# Designing a minibinder against pyruvate ferredoxin oxidoreductase

A tyrosine sits in a proline-rich loop of pyruvate ferredoxin oxidoreductase from Alphaproteobacteria, offering its ring to a binder. Nearby, a strand offers backbone hydrogen bonds. Every structure and binding outcome here comes from computer prediction, with nothing measured in a lab.

Target sequence, possibly one domain: MAAKKAQDNKSPEEFEIRLSGSGGQGLQLSAKIFARAFSDEGKFVAQSQSYEPTSRGGLSRSDLVVGQGEPDYPLATKVDFMLILDQLAVKKKDTAIGDGALVIIDTRLVTDPPKGNFRVLALPLSDTAIGLGNPRVANIVALGAMVGEGNLCSLKVMETAIRQCVPKKFTDLNIAAFQEGLKLVSEKST

Starting binder: MSEDILDLPGVLTIEYTVKGETSSVTFYKDEETKKWDYDSKEAKNLSKTVMRWVNKFLEEAKKQ

Computed backbone of the complex, before any changes:
């Protein structure tokens, strides 16, 4: 049984997202796509992006605080939906993860996930991207899994946001990656 | 470690998008002093809301 989704096919109205991993994994792009999609649905979006300026492969973190009104602060404090694409982003005791949060991890790159009063969903995000011919689209496979499992926004709005945010030359690949991410969740029993 | 600020790498950008307009501010951590600050020349479309967040972040960062 897939993790619980919003009842009545309604997207959640207010929530916090954290996308975490290492530099070069495209997490800033995924955050940009999310922000565009939520803004197009009329929500208020506060974001933060952080990275190491002099280090390749260091911690990369993007937070989105999404609401029907003005957010109080752009750093997530109780994350509802979390993505972890690299073990280096795992904290042993991560008090920022909210109770009952959905935490999606990559099976290949995250071997020891966080533990706590939340759901961990391990998915082959990077392996799926490799199967599509480009490991660099694991961030977009992850978008599909997050939207599908969390019912975060309409699929049409997300596809439009992807088309608007990625280079035209890579649109077909990124839409395919998004669709593969959707297939990984909920329609298939895990 | 006590808060997410202690865990932050050395660059942090905050953004706020309302009705298609985005305000942004980028903070840098000084490697010698460990103090955070931003360059007002890099700030885009500052709003009262974003400035309130800037002040809140800088006050919290001073507690480190």
């Amino acid at each position: 049984m897939a993790a619980k989704k919003a009842q009545d096919n309604k997207s959640p109205e207010e929530f916090e997202i954290r996308l975490s991993g290492s530099g070069g994994q495209g997490l800033q792009l995924s955050a940009k796509i999310f922000a565009r999609a939520f803004s197009d649905e009329g929500k208020f979006v506060a974001q933060s992006q952080s990275y190491e300026p002099t280090s390749r492969g260091g911690l990369s973190r993007s937070d989105l605080v999404v609401g029907q009104g003005e957010p109080d602060y752009p750093l997530a404090t109780k994350v509802d939906f979390m993505l972890i694409l690299d073990q280096l982003a795992v904290k042993k005791k991560d008090t920022a993860i909210g109770d009952g949060a959905l935490v999606i991890i990559d099976t290949r790159l995250v071997t020891d996930p966080p533990k706590g009063n939340f759901r961990v969903l391990a998915l082959p995000l990077s392996d799926t991207a490799i199967g599509l011919g480009n490991p660099r689209v694991a961030n977009i496979v992850a978008l599909g899994a997050m939207v599908g499992e969390g019912n975060l926004c309409s699929l049409k709005v997300m596809e439009t946001a992807i088309r608007q945010c990625v280079p035209k030359k890579f649109t077909d690949l990124n839409i395919a990656a998004f669709q593969e991410g959707l297939k990984l969740v909920s329609e298939k029993s895990t | 470690m006590s808060e997410d600020i202690l865990d932050l790498p050395g660059v942090l950008t905050i953004e706020y998008t309302v009705k298609g307009e985005t305000s942004s501010v980028t903070f840098y951590k000084d490697e010698e002093t460990k103090k955070w600050d931003y360059d007002s020349k890099e700030a885009k479309n500052l709003s009262k809301t974003v400035m309130r967040w800037v002040n809140k972040f800088l006050e919290e960062a001073k507690k480190q």

The 64-residue binder pairs its first strand with target Gln47, Gln49 and Tyr51. Its second helix lies against the target loop from Glu70 to Leu75, home to that tyrosine, Tyr73. Each trial changes the parent, the best binder so far.

## Trial 1: asparagine in place of Tyr16, leucine in place of Phe57

Problem: What happens when two interface rings go?

Solution: The variant ranks lower. Tyr16 covers target Val45, Glu70 and Pro71, whereas asparagine only hydrogen-bonds to Glu70. Leu57 keeps target Leu75 and adds Tyr73, but binder Leu12 loses Leu75. Reduced nonpolar contact may be the cost.

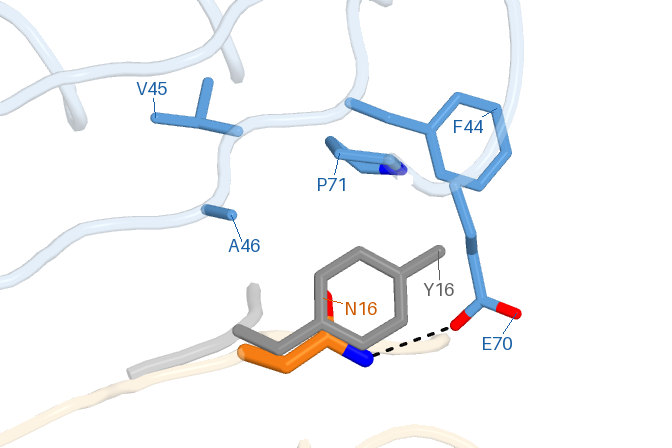
Asparagine in place of Tyr16 near target Val45, Glu70 and Pro71, with the old side chain gray, the new orange and the target blue. Dashes in these pictures mark polar contacts in a single prediction; the discussion ignores those that don't recur across predictions.

## Trial 2: isoleucine in place of both Val11 and Thr49

Problem: How do larger branched side chains fare on strand and helix?

Solution: The pair is predicted to be harmless, and the parent stays. Ile11 keeps valine's contacts with target Tyr51 and Pro53. Ile49 still touches target Glu70 but has no hydroxyl to bond with it. Salt bridges from binder Asp7 and Arg52 also disappear, apparently tolerably.

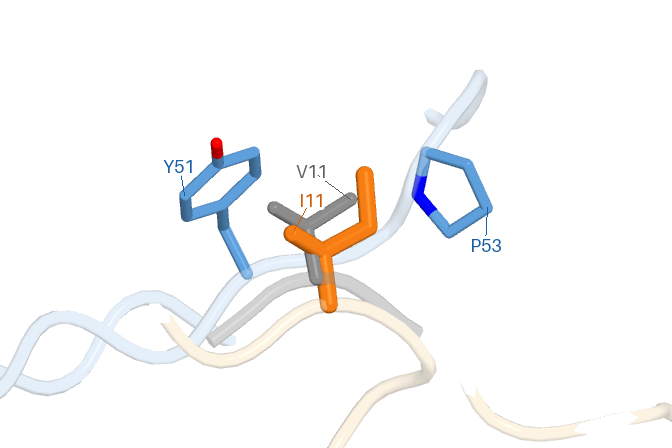
Isoleucine in place of Val11, beside target Tyr51 and Pro53.

## Trial 3: glutamine in place of Met1, tyrosine in place of Pro9, isoleucine in place of Trp53

Problem: Can the loop gain an aromatic ring while the helix loses one?

Solution: This design ranks far worse. Tyr9 adds a backbone bond to target Ser50, and position 1 stays unengaged. Trp53 spans target Ala46 and Pro71 through Pro74, hydrogen-bonding to Asp72's backbone. Isoleucine loses that bond and Ala46, a plausible cause.

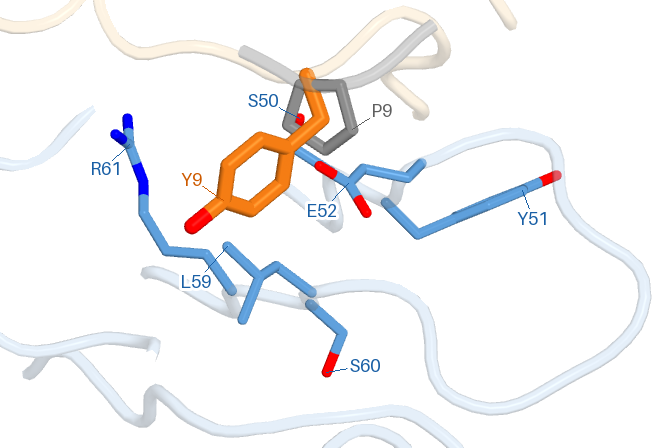
Tyrosine in place of Pro9, near target Ser50, Tyr51, Glu52 and Leu59.

## Trial 4: tyrosine in place of Leu8, valine in place of Thr13, serine in place of Val18

Problem: What comes of changing the first strand and its flanking loops?

Solution: The result scores below the parent. Leu8 grazes target Ser50 and Arg61, while tyrosine meets Leu75. Val13 preserves backbone pairing with target Gln49, and position 18 stays free. These contacts do not explain the drop.

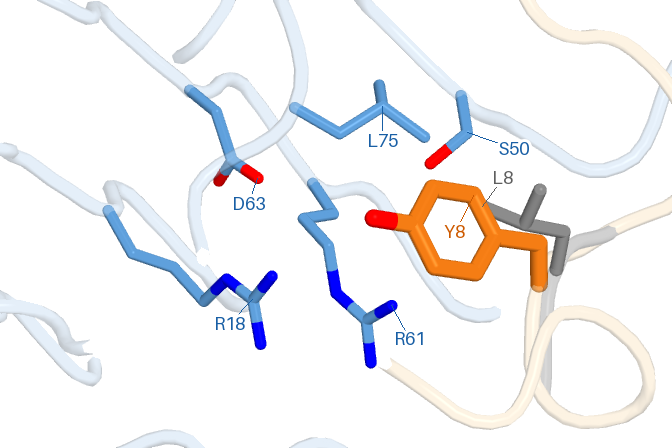
Tyrosine in place of Leu8, near target Ser50, Arg61 and Leu75.

## Trial 5: isoleucine in place of Leu12, alanine in place of Gly20

Problem: Do a shifted branch and an added methyl matter?

Solution: The ranking falls sharply. Leu12 rests against target Ser50 and Leu75, which isoleucine only brushes, suggesting that shape matters here. Ala20 has no lasting target contact, though it could affect its own loop.

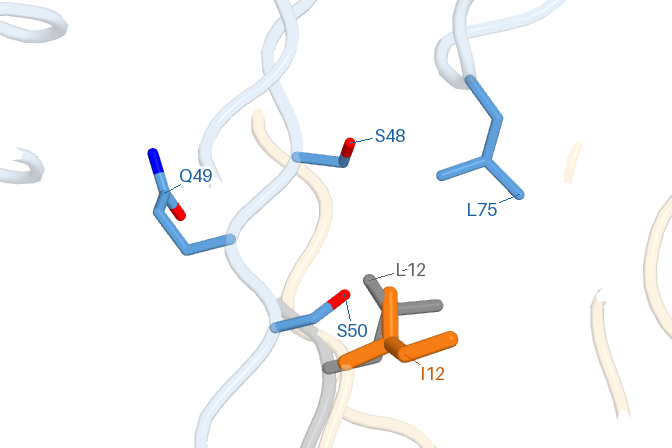
Isoleucine in place of Leu12, near target Ser50 and Leu75.

## Trial 6: phenylalanine in place of Leu12, leucine in place of Phe57

Problem: Can two neighbors of target Leu75 trade side chains?

Solution: The swap is predicted to be very harmful. Leu57 touches target Tyr73, Pro74 and Leu75, but Phe12 loses Leu75. Binder Val11 also loses its backbone bond to target Tyr51, so the ring may disturb strand pairing.

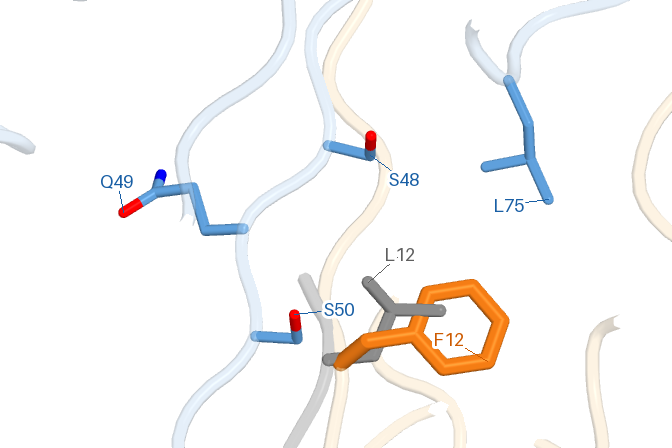
Phenylalanine in place of Leu12, near target Ser50 and Leu75.

## Trial 7: phenylalanine in place of Asp7, tyrosine in place of Phe57

Problem: What follows when one helix loses a charge and another gains a hydroxyl?

Solution: The variant scores far below the parent. Phe7 forfeits the salt bridge to target Lys91, and Tyr57 leaves target Leu75, only skimming Tyr73. Trial 2 tolerates losing that bridge, which casts suspicion on position 57.

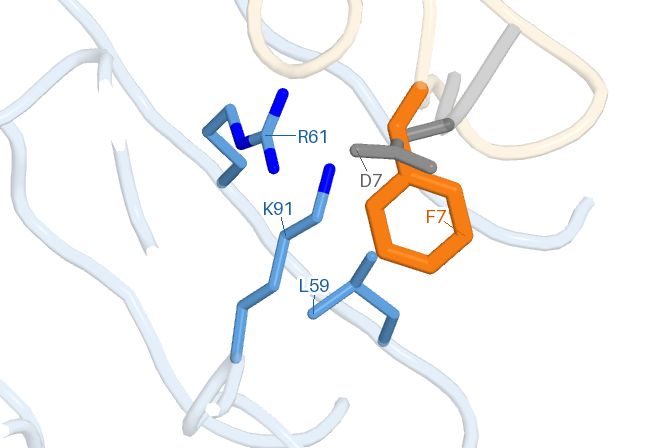
Phenylalanine in place of Asp7, near target Leu59, Arg61 and Lys91.

## Trial 8: tyrosine in place of Val11, phenylalanine in place of Tyr16, tyrosine in place of Phe57

Problem: How does the interface take three aromatic substitutions?

Solution: It ranks much lower, with no reliable binding geometry predicted. The parent's residues touch target Tyr51, Val45 and Leu75 respectively, but without trustworthy new contacts, no substitution can be singled out.

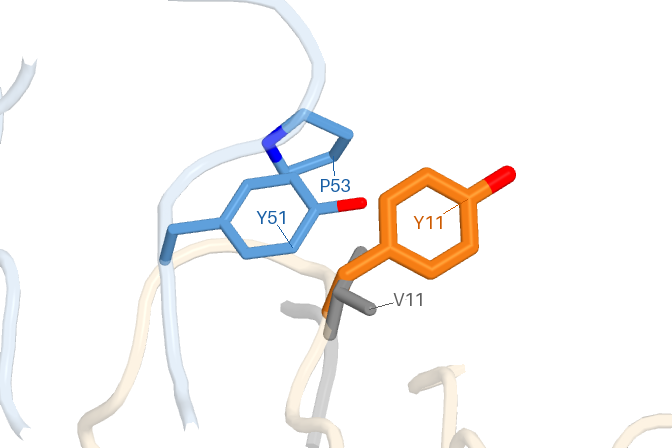
Tyrosine in place of Val11, overlaid on the parent's pose beside target Tyr51 and Pro53.

## Trial 9: isoleucine in place of Val11, lysine in place of Val18

Problem: What do longer side chains do at either end of the strand?

Solution: The ranking is essentially unchanged, so the parent remains. Ile11 again matches valine's contacts. Lys18 reaches target Phe44, which valine does not, with no evident benefit.

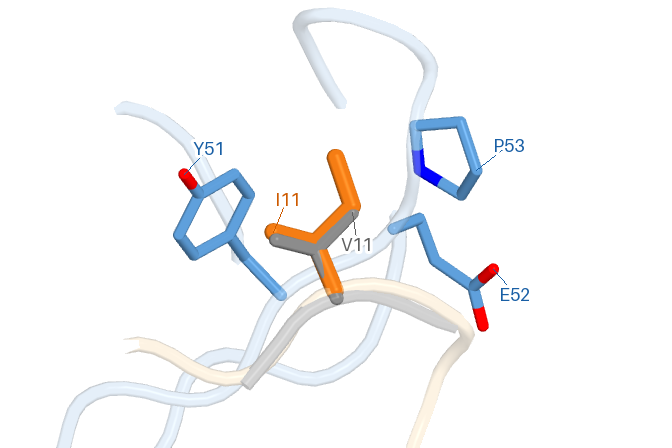
Isoleucine in place of Val11, near target Tyr51, Glu52 and Pro53.

## Trial 10: glutamine in place of Glu15, arginine in place of Lys56

Problem: How do conservative polar changes on strand and helix compare?

Solution: They score level with the parent and are not kept. Gln15 retains backbone pairing with target Gln47 and adds a hydrogen bond to Gln49. Arg56 lies against target Tyr73, as lysine does.

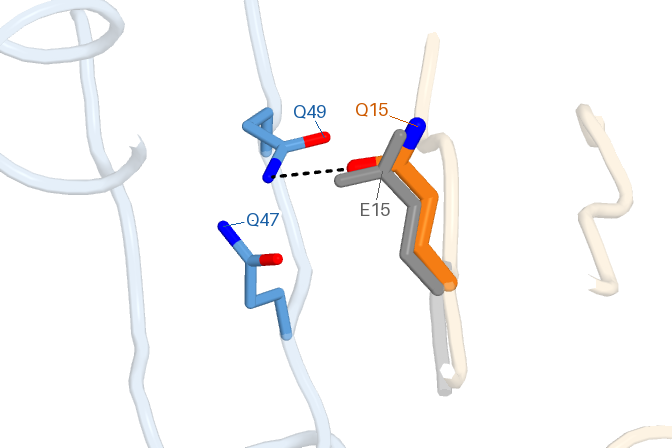
Glutamine in place of Glu15, beside target Gln47 and Gln49.

## Trial 11: serine in place of Thr49, leucine in place of Arg52

Problem: What happens when both helix partners of target Glu70 change?

Solution: The design ranks far lower. Both residues let go of Glu70, and binder Trp53 loses target Ala46, Pro71 and its bond to Asp72. Since trial 2 tolerates losing the polar bonds to Glu70, looser helix packing is the likelier explanation.

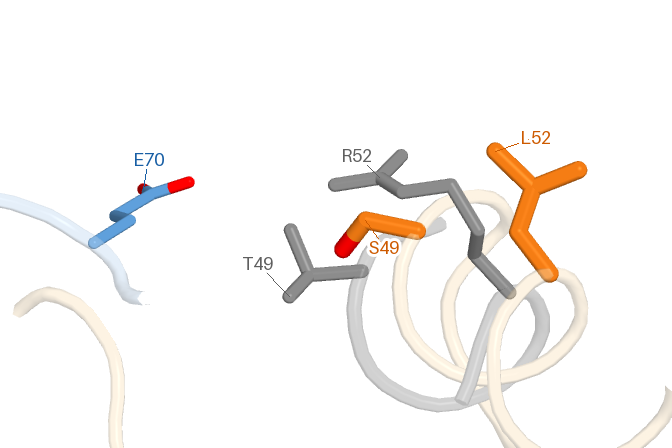
Serine in place of Thr49 and leucine in place of Arg52, near target Glu70.

## Trial 12: valine in place of Thr17, methionine in place of Phe57

Problem: What do a nonpolar loop residue and a flexible helix residue bring?

Solution: Together they are predicted to be strongly harmful. Val17 gains backbone pairing with target Val45. Met57 keeps target Leu75 and adds Tyr73 and Pro74, while binder Trp53 loses Tyr73. The contacts leave so large a drop unexplained.

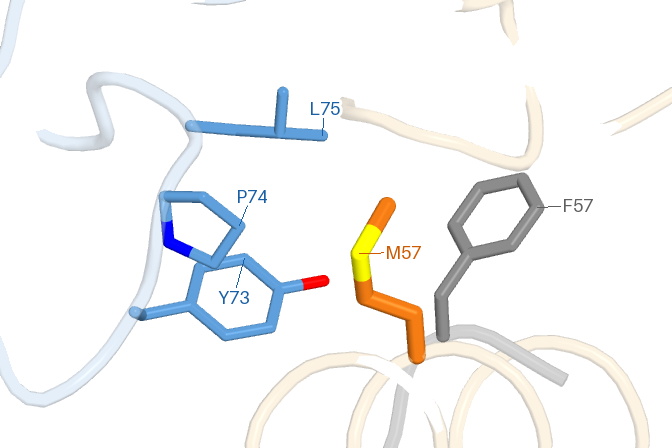
Methionine in place of Phe57, near target Tyr73, Pro74 and Leu75.

## Trial 13: tyrosine in place of Leu12, valine in place of Thr17, glutamate in place of Lys56

Problem: How does a bulkier strand combine with a charge reversal on the helix?

Solution: The combination ranks far worse, and its placement is uncertain. Tyrosine might crowd the space by target Ser50 and Leu75, and glutamate might suit target Tyr73 less than lysine, but both are guesses.

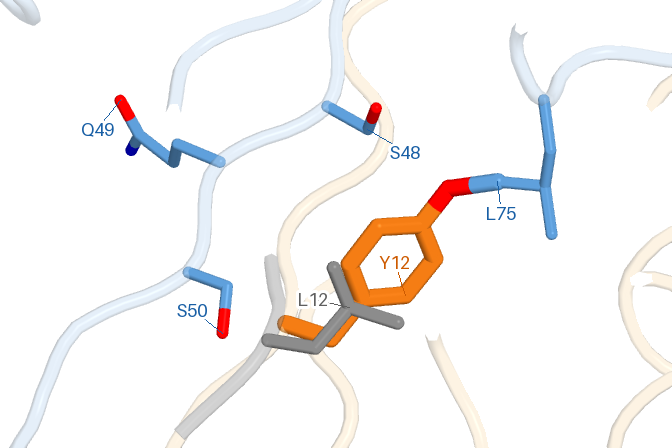
Tyrosine in place of Leu12, near target Ser50 and Leu75.

## Trial 14: glutamine in place of Asp7, lysine in place of Thr49

Problem: What does a more positive binder do near target Lys91 and Glu70?

Solution: It scores far below the parent, without a dependable docked model. Glutamine cannot form aspartate's salt bridge, and lysine may be too long where threonine and isoleucine fit, though neither is tested alone.

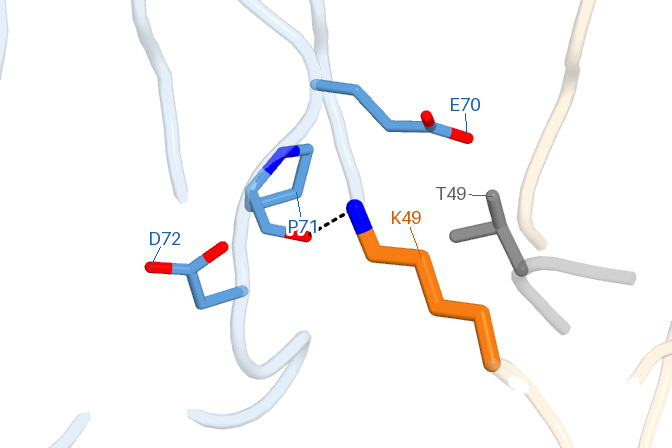
Lysine in place of Thr49, near target Glu70, Pro71 and Asp72.

## Trial 15: glutamine in place of Pro9, phenylalanine in place of Leu12, proline in place of Tyr16

Problem: How does the strand respond to changes at its middle and ends?

Solution: The variant ranks much worse. Gln9 bonds to target Ser50 but loses Glu52, and Phe12 trades target Ser50 for Ser48. Pro16 keeps only a slight touch on target Val45 and, lacking a backbone NH, may suit a strand poorly.

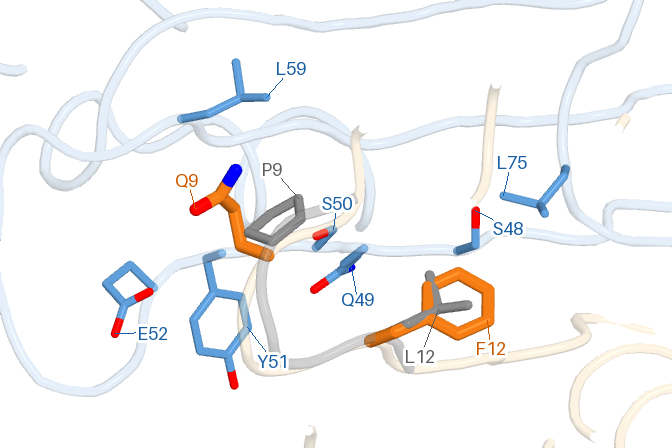
Glutamine in place of Pro9 and phenylalanine in place of Leu12, near target Ser50, Glu52 and Leu75.

## Trial 16: arginine in place of Gly10, arginine in place of Lys56

Problem: What do arginines do in the loop and on the helix?

Solution: The pair ranks higher and becomes the parent. Gly10 hardly reaches the target, whereas arginine lies against Glu52 and Pro53, bringing positive charge to an acidic spot. Arg56 keeps target Tyr73 and accompanies no gain in trial 10, so Arg10 probably contributes more.

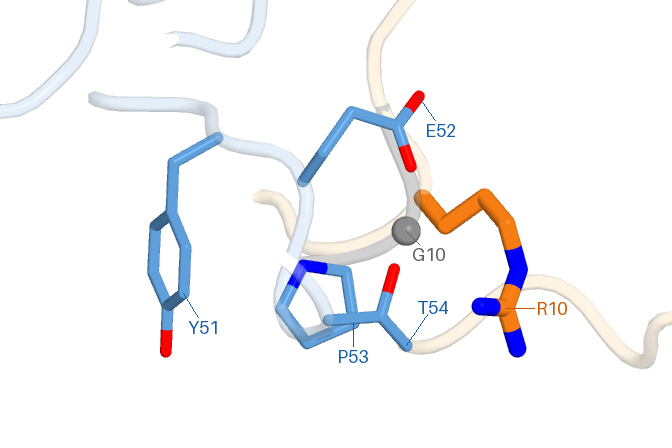
Arginine in place of Gly10, beside target Glu52 and Pro53.

## Trial 17: asparagine in place of Met1, proline in place of Val18, serine in place of Asp37

Problem: Do positions outside the interface matter?

Solution: These substitutions are predicted to be helpful, and all carry forward. Asn1 lightly touches target Thr77 and Thr95, while Pro18 and Ser37 make no lasting target contact. The interface offers no clear explanation.

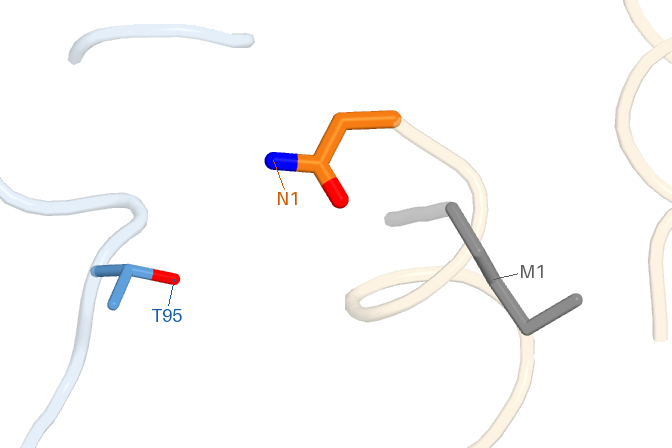
Asparagine in place of Met1 near target Thr95, with the old binder overlaid on the new pose.

## The final design

The best design combines trials 16 and 17: NSEDILDLPRVLTIEYTPKGETSSVTFYKDEETKKWSYDSKEAKNLSKTVMRWVNRFLEEAKKQ

It ranks far above the start, with a confidently predicted interface in which Arg10 forms a salt bridge to target Glu52.

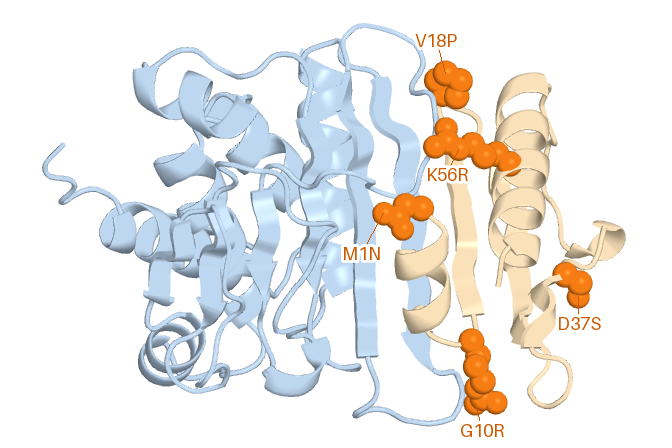
The final complex, with the target pale blue, the binder pale orange and changed side chains as orange spheres.

## What this target wants

The predictions favor a strand pairing through binder positions 11, 13 and 15, with valine or isoleucine at 11 and arginine just before it, facing target Glu52. They favor Pro9 by target Leu59, Leu12 and Phe57 against Leu75, Tyr16 over Val45, and Trp53 across the Tyr73 loop. Position 49 accepts threonine or isoleucine and position 56 lysine or arginine, while the final design retains Asp4 and Asp7 by target Lys91 and Arg52 by Glu70.

They disfavor replacing Pro9, Leu12, Tyr16, Trp53 or Phe57, or changing Thr49 and Arg52 together. Every such variant ranks lower, although each carries several substitutions, so the blame on any one remains an inference.